The surface this nanobody covered on its target, a tRNA-specific adenosine deaminase, was formed mainly by two helices and the loops that follow them. One helix, near the start of the chain, offered leucines and a run of small residues. The other, near the end, led into a tail rich in lysine and arginine.

The target had this sequence: MDDAFYMREALAEARLALSCGEIPVGAVVACGDRIIGRGHNTRSLGNSPLGHAELNALSDAAKKINSWRFDDCHIYVTLEPCVMCSGALVQCRVGRIVFGAEDPKAGGCASLYEIPHDPRMSHRCEVTGGVLAAECAELLRKFFEARRKTR

The nanobody began as: QVQLVESGGGMVQPGGSLRLSCAASGFIDDAYLMSWVRRAPGKGPEWVSTIFVSDGEPSYADSVKGRFTISRDNAKNTLYLQMNSLKPEDTALYYCTAIEFEDEDDDEGSTAYWGQGTQVTVSS

Co-folded model of the target and the binder:
């Protein structure tokens, strides 16, 4: 299955977040043509710095495999991982990070920093951005636009 | 207080059809979007379909696209899900959700309302 397939699965997780009143960011962890973890943004009606889609997907995947390492796995996330999540992905030894929309304000993979490619880190992840970027960005735009149109 | 009550579930053979309803009461007139979410046995929640109140634009999960149709009757304050060509993998508890955005000074907050769910069982 190709990158677009997995990003559409991440988008489905993002829409689940939307259905729960959360910022619509979703992620899936794929290994050997299988999705082994899923997650979406969880704010819990307040700011939760740990409730990011990537971390939730990794936690879900960890429950399903007997390993904390994800060397042969790819993560697909609808928004560029922030600094926190970029560091976590490196620590989990994720093989490849695939994201949809860029995050110029907070992105740690390609925007503010390139944490997964930093030679000082003990592990490097492959990074690919822009997969279904227009769809990923549109979902975020509709969420924030809907908030501003309060009656 | 907003309340959502789903109905229309039942048992059906593969290839059959069902129409789910979600009756909304309370302050739902200001809802910004409504969705159907399902939970199959032994699995986590799965997004099925959403409709934005502002433009009525529907969206669907790939697994149901072309078979399911979401719609809303504003006069009856009711959300519908027409489910055609049902498959065993559609077996799940189906929930209706509605999102109401908060008028706060900061970026906070929406309130998500959930019904109790209606069971759909597709078996041969």
């Amino acid at each position: 299955m190709d990158d677009a397939f997995y990003m559409r699965e991440a988008l489905a997780e993002a829409r689940l977040a939307l259905s729960c009143g959360e910022i619509p960011v979703g992620a899936v962890v794929a290994c050997g043509d299988r999705i082994i973890g899923r997650g979406h943004n969880t704010r819990s009606l307040g700011n939760s710095p740990l409730g990011h889609a990537e971390l939730n997907a990794l936690s879900d995947a960890a429950k399903k495999i007997n390993s904390w390492r994800f060397d042969d796995c790819h993560i697909y996330v609808t928004l560029e991982p922030c600094v926190m999540c970029s560091g976590a992905l490196v620590q989990c030894r994720v093989g490849r990070i695939v994201f949809g929309a860029e995050d110029p304000k907070a992105g740690g993979c390609a925007s503010l920093y390139e944490i997964p490619h930093d030679p000082r880190m003990s592990h490097r992840c492959e990074v690919t951005g822009g997969v279904l970027a227009a769809e990923c960005a549109e979902l975020l735009r509709k969420f924030f636009e809907a908030r501003r149109k309060t009656r | 207080q907003v309340q959502l009550v789903e109905s229309g579930g039942g048992m059906v053979q593969p290839g059959g059809s069902l129409r789910l309803s979600c009756a909304a009461s309370g302050f739902i007139d200001d809802a910004y979007l409504m969705s159907w979410v399902r939970r199959a046995p032994g699995k986590g929640p799965e997004w099925v379909s959403t409709i934005f109140v502002s433009d009525g634009e529907p969206s669907y999960a790939d697994s149901v696209k072309g078979r399911f149709t979401i719609s809303r009757d504003n006069a009856k304050n009711t959300l519908y899900l027409q489910m055609n060509s049902l498959k065993p993998e559609d077996t799940a508890l189906y929930y209706c959700t509605a999102i109401e955005f908060e008028d706060e000074d900061d970026d906070e907050g929406s309130t998500a309302y959930w019904g109790q769910g209606t069971q759909v069982t597709v078996s041969s």

Every structure and outcome here came from a structural model, so take them as plausible predictions that no experiment has checked. Residues are numbered sequentially along each chain, without an antibody scheme.

At the outset, the binder's framework residues V37, P45 and W47 gathered around target L16. Binder S35 and T97 made hydrogen bonds to target S19, and binder I99 lay across target S19, C20 and G21. On the other helix, binder F101 rested against target F143, A146 and R147, while binder F52, D55 and E57 surrounded target K142. Each step was made on the best design so far and compared with it.

The first step, D103->E in the binder's CDR3, was computed to be neutral. The aspartate had grazed target T150, and the glutamate grazed target R151 instead. A longer acid found no firm partner in the tail, and the change was dropped.

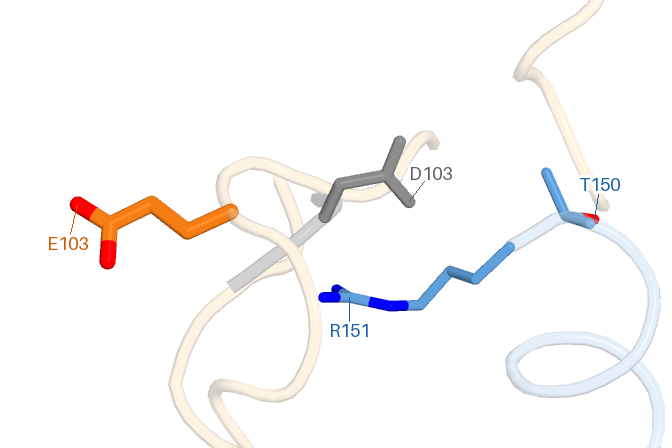
Binder change D103->E beside target T150 and R151, with the old side chain in gray, the new one in orange and target residues in blue. The close-ups each come from a single predicted structure, whose polar contacts are dashed; a bond that most other predictions lack is treated as absent in the text.

Next came T97->K/I99->E, which was computed to be strongly unfavorable. In CDR3, the threonine had bonded to the backbone of target S19, and the isoleucine had covered target S19 through G21. The variant could not be placed on the target with confidence. Two long, charged side chains may have been hard to bury there, though their effects could not be separated. Neither was kept.

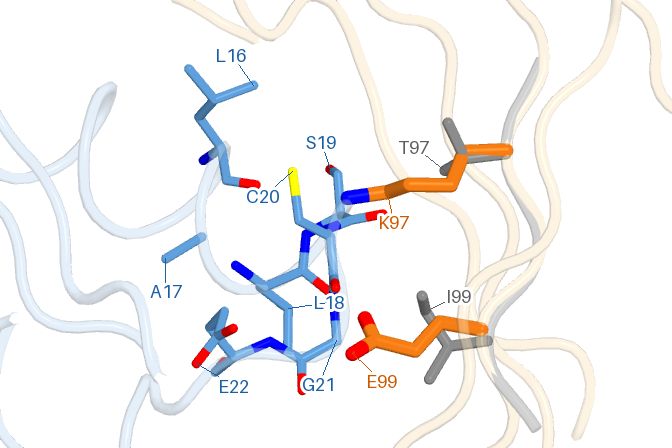
Binder changes T97->K/I99->E, laid onto the earlier design's pose, near target L16 through E22.

E57->D/I99->Y was also computed to be unfavorable by a wide margin, and was discarded. Binder E57 had formed a salt bridge with target K142, and binder I99 had fitted against the end of the first helix. No reliable arrangement emerged to show new contacts. A tyrosine ring may have been too bulky for the isoleucine's place, but it was not tested alone.

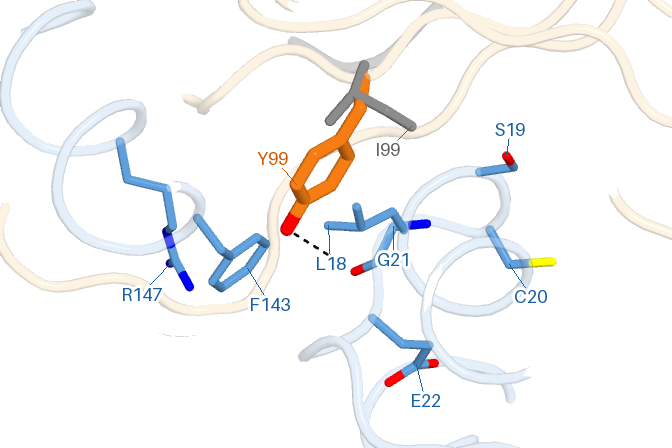
Binder change I99->Y with target L18 through E22, F143 and R147.

For S35->H, in CDR1, the computed effect was strongly unfavorable. The serine had nestled against target S19 and hydrogen-bonded to it, whereas with histidine the binder's position became uncertain. Here a single change was responsible, which suggested that the site had room for a small hydroxyl and little more. Serine stayed.

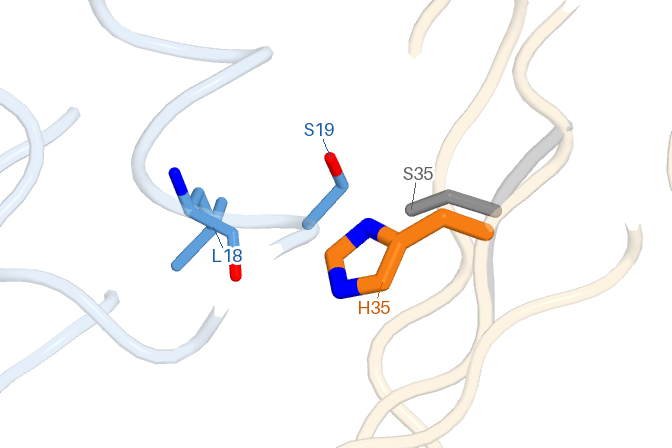
Binder change S35->H next to target L18 and S19.

The pair D30->E/F52->P was computed to be unfavorable. Binder D30 had only brushed target R151, while the ring of binder F52 had leaned on target K142. Neither replacement held a steady contact. Binder I99 picked up target L18, but binder D55 and E57 both lost their salt bridges to target K142. Proline restricts the backbone, so it may have reshaped CDR2 and pulled those acids away. The pair was set aside.

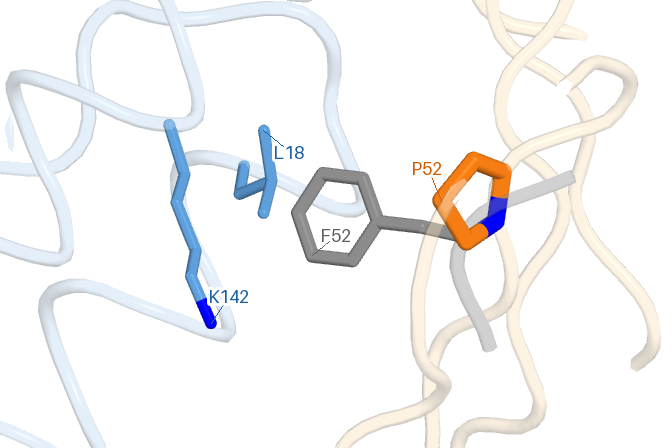
Binder change F52->P with target L18 and K142.

D103->Q made no appreciable computed difference. Where the aspartate had skimmed target T150, the glutamine skimmed both T150 and R151. Removing the charge in this way produced no firm contact, and the starting design remained in place.

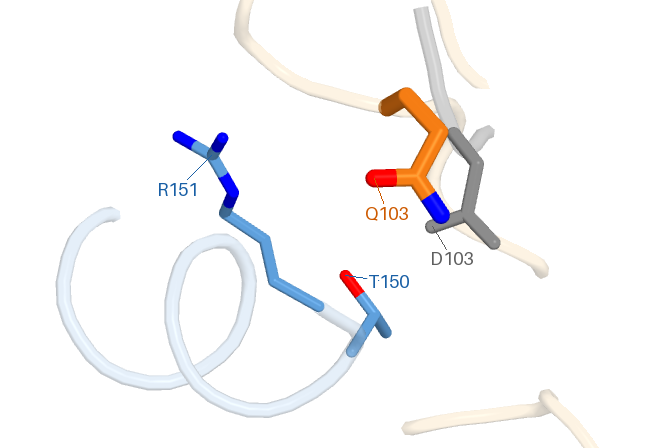
Binder change D103->Q near target T150 and R151.

In CDR2, S59->E was computed to be about neutral and was not retained. The serine's hydrogen bond to target R15 gave way to a salt bridge and packing against the same arginine. Why no gain? Perhaps the cost of stripping water from the charged groups offset their attraction.

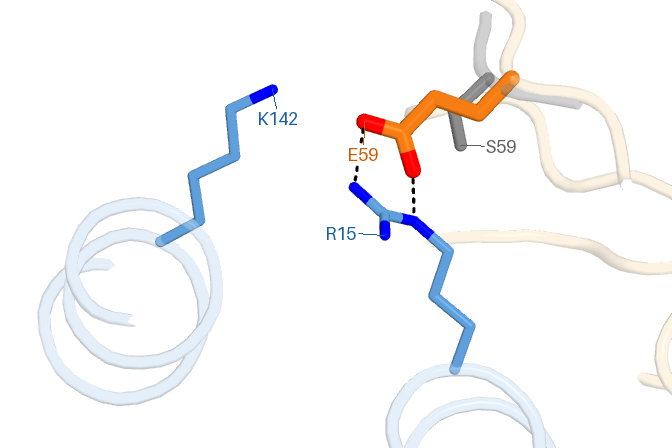
Binder change S59->E with target R15 and K142.

With E57->D/E108->Q, the computed result was again level. The shorter acid at binder position 57 still reached target K142, and binder position 108 stayed in glancing contact with target R43 and R147. Neither change was kept, but the tolerance of E57->D here pointed to the tyrosine as the likelier problem in E57->D/I99->Y.

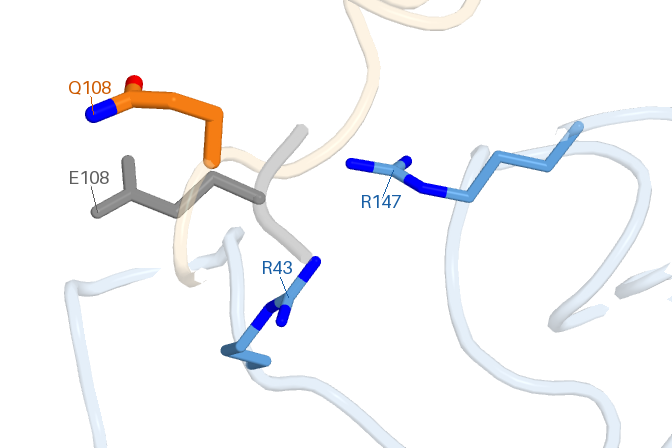
Binder change E108->Q near target R43 and R147.

Then came Y32->G/D103->N, which was computed to be favorable. Binder Y32 had rested on target T150, and the glycine gave up that contact. Meanwhile binder N103, where aspartate had hardly met the tail, bonded to the backbone of target T150 and R151 and lay against R151. An amide can donate hydrogen bonds that a carboxylate cannot, yet glutamine had not helped. Asparagine's shorter reach, the removal of the tyrosine, or both may therefore have mattered. The pair went forward in the best design so far.

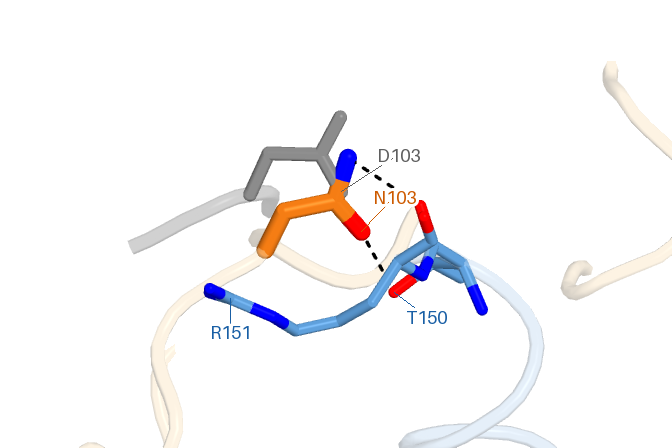
Binder change D103->N beside target T150 and R151.

On that background, the computed effect of G32->K was favorable. Glycine had made no lasting contact, whereas the lysine reached from CDR1 to bond with the backbone of target K149. A lysine may seem odd beside so basic a tail, but backbone carbonyls can accept its hydrogen bonds whatever the neighboring side chains carry. The gain came even though binder N103 lost its bond and packing with target R151. K32 joined N103 in the best design so far.

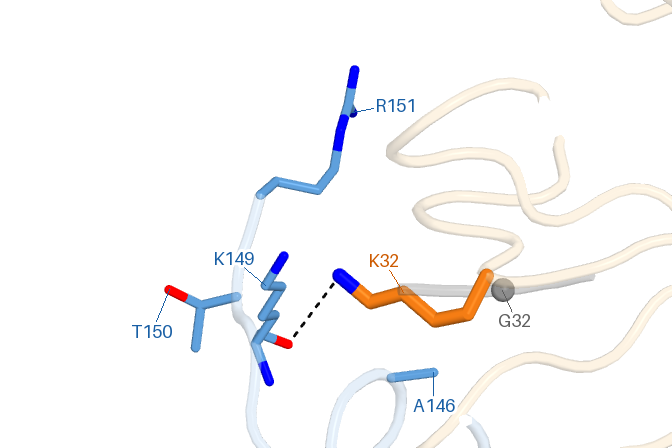
Binder change G32->K with target A146, K149, T150 and R151.

N103->L was computed to be unfavorable. By now the asparagine only grazed target R147, while the leucine settled against target T150 and R151. The added packing did not translate into a better design, and the contacts did not explain why. Asparagine was retained.

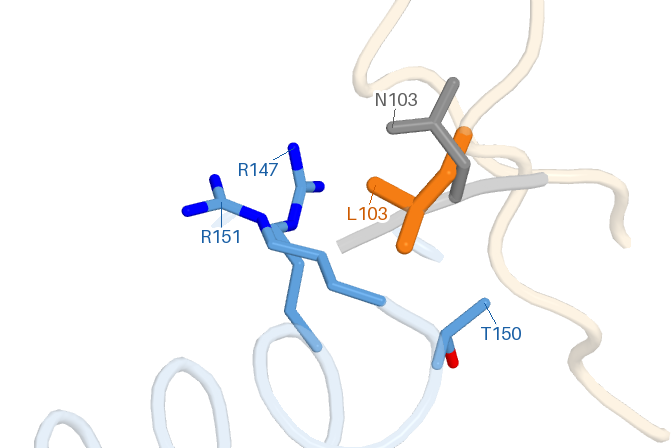
Binder change N103->L near target R147, T150 and R151.

The step D29->T/I99->Y was computed to be heavily unfavorable and was rejected. Binder D29 had no stable contact to lose, but binder I99 had covered target S19, C20 and G21, and the variant yielded no trustworthy pose. Tyrosine at this position had now fared badly alongside two different changes, which strengthened the inference that its ring did not fit.

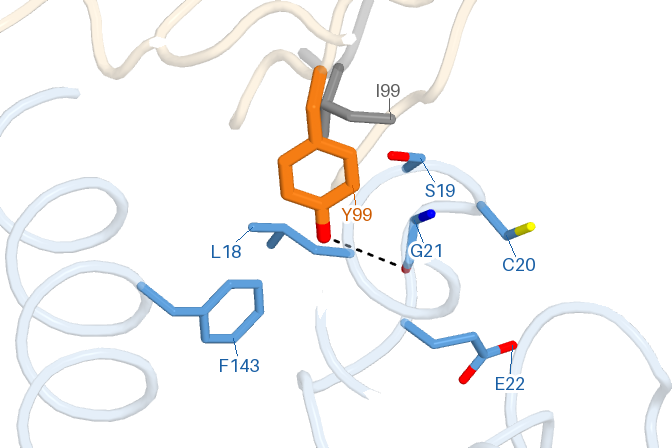
Binder change I99->Y with target L18 through E22 and F143.

For E108->V/S110->A, the computed outcome was unfavorable. In the best design so far, binder E108 formed a salt bridge with target R43, and binder S110 bonded to the backbone of target G21. Valine merely brushed target R147, and alanine touched target G21 with no hydroxyl to offer. Packing shifted elsewhere too: binder W47 and F101 gained target A12 and T150, respectively, while binder S35 and F52 eased off target S19 and A146. The lost polar links were a plausible cause, though neither was isolated, and both original residues stayed.

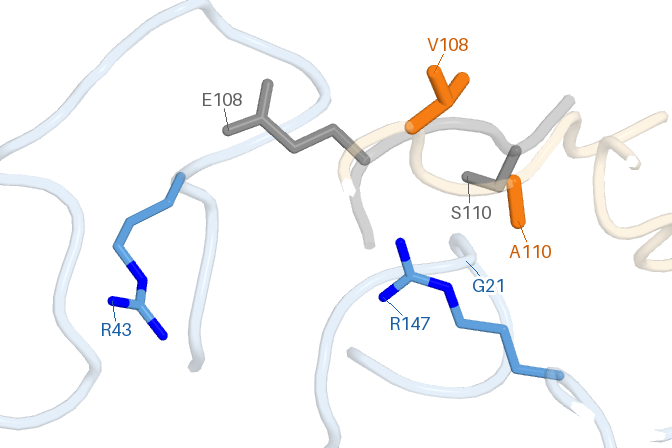
Binder changes E108->V/S110->A with target G21, R43 and R147.

K32->D/F101->D was computed to be sharply unfavorable. Binder position 32 traded its bond to target K149 for contact with target A146. At binder position 101, the ring had spanned target F143, A146 and R147. Of these the aspartate kept only R147, adding a salt bridge to it and a bond from its own backbone to target T150. Binder D105, D106 and D107 found new contacts, but binder S110 lost its bond to target G21, and binder F52 lost target A146. Matching the target's positive charge apparently could not make up for the lost ring and lysine together, so the pair was dropped.

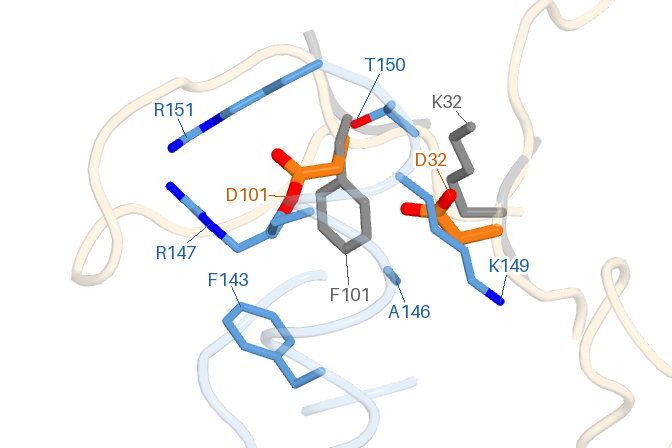
Binder changes K32->D/F101->D with target F143, A146, R147 and K149 through R151.

E104->V left the computed standing about where it was. The glutamate had lain against target R148, and the valine made no consistent contact, suggesting that this edge of CDR3 contributed little. The change was not adopted.

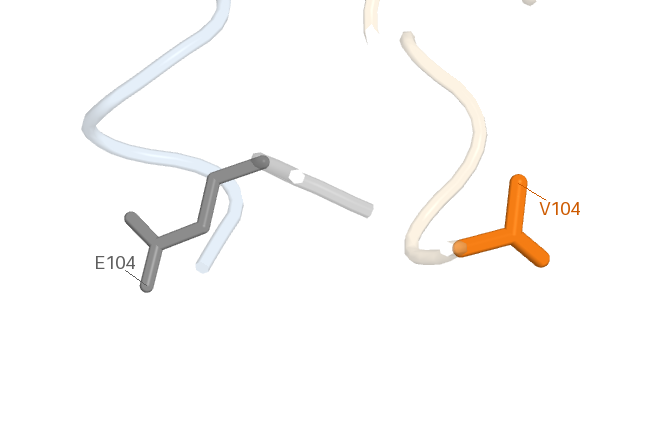
Binder change E104->V, with the old binder laid onto the new pose and no target residue near enough to be drawn.

The best design overall thus differed from the start by Y32->K/D103->N. It was computed to be far more favorable than the starting nanobody, with a confidently predicted interface.

Its sequence was: QVQLVESGGGMVQPGGSLRLSCAASGFIDDAKLMSWVRRAPGKGPEWVSTIFVSDGEPSYADSVKGRFTISRDNAKNTLYLQMNSLKPEDTALYYCTAIEFENEDDDEGSTAYWGQGTQVTVSS

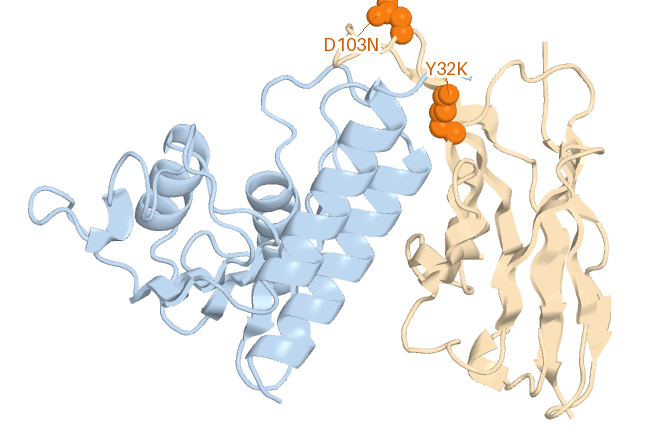
The whole final complex, with the target in pale blue, the binder in pale orange and the side chains from Y32->K/D103->N as orange spheres.

So what did this target want from a binder? Around target S19 through G21, the predictions favored a close fit: small hydroxyl side chains at binder positions 35, 97 and 110, and a branched hydrophobic one at 99. Beside them, binder L33, V37, P45, W47, A112 and W114 supplied nonpolar packing, though they were never varied. On the other helix, the favored design kept aromatic rings at binder positions 52 and 101, with acids at 55 and 57 for target K142. Another acid, binder E108, met target R43.

The predicted gains came at the target's tail, with a lysine at binder position 32 that reached the backbone and an asparagine at 103 that did better than leucine. The predictions argued against histidine at binder position 35, and against combinations that put bulk or charge at 97 and 99, proline at 52, nonpolar residues at 108 and 110, or acids at 32 and 101. Basic as this surface was, they favored preserving its snug packing and bonding to its backbone over adding negative charge.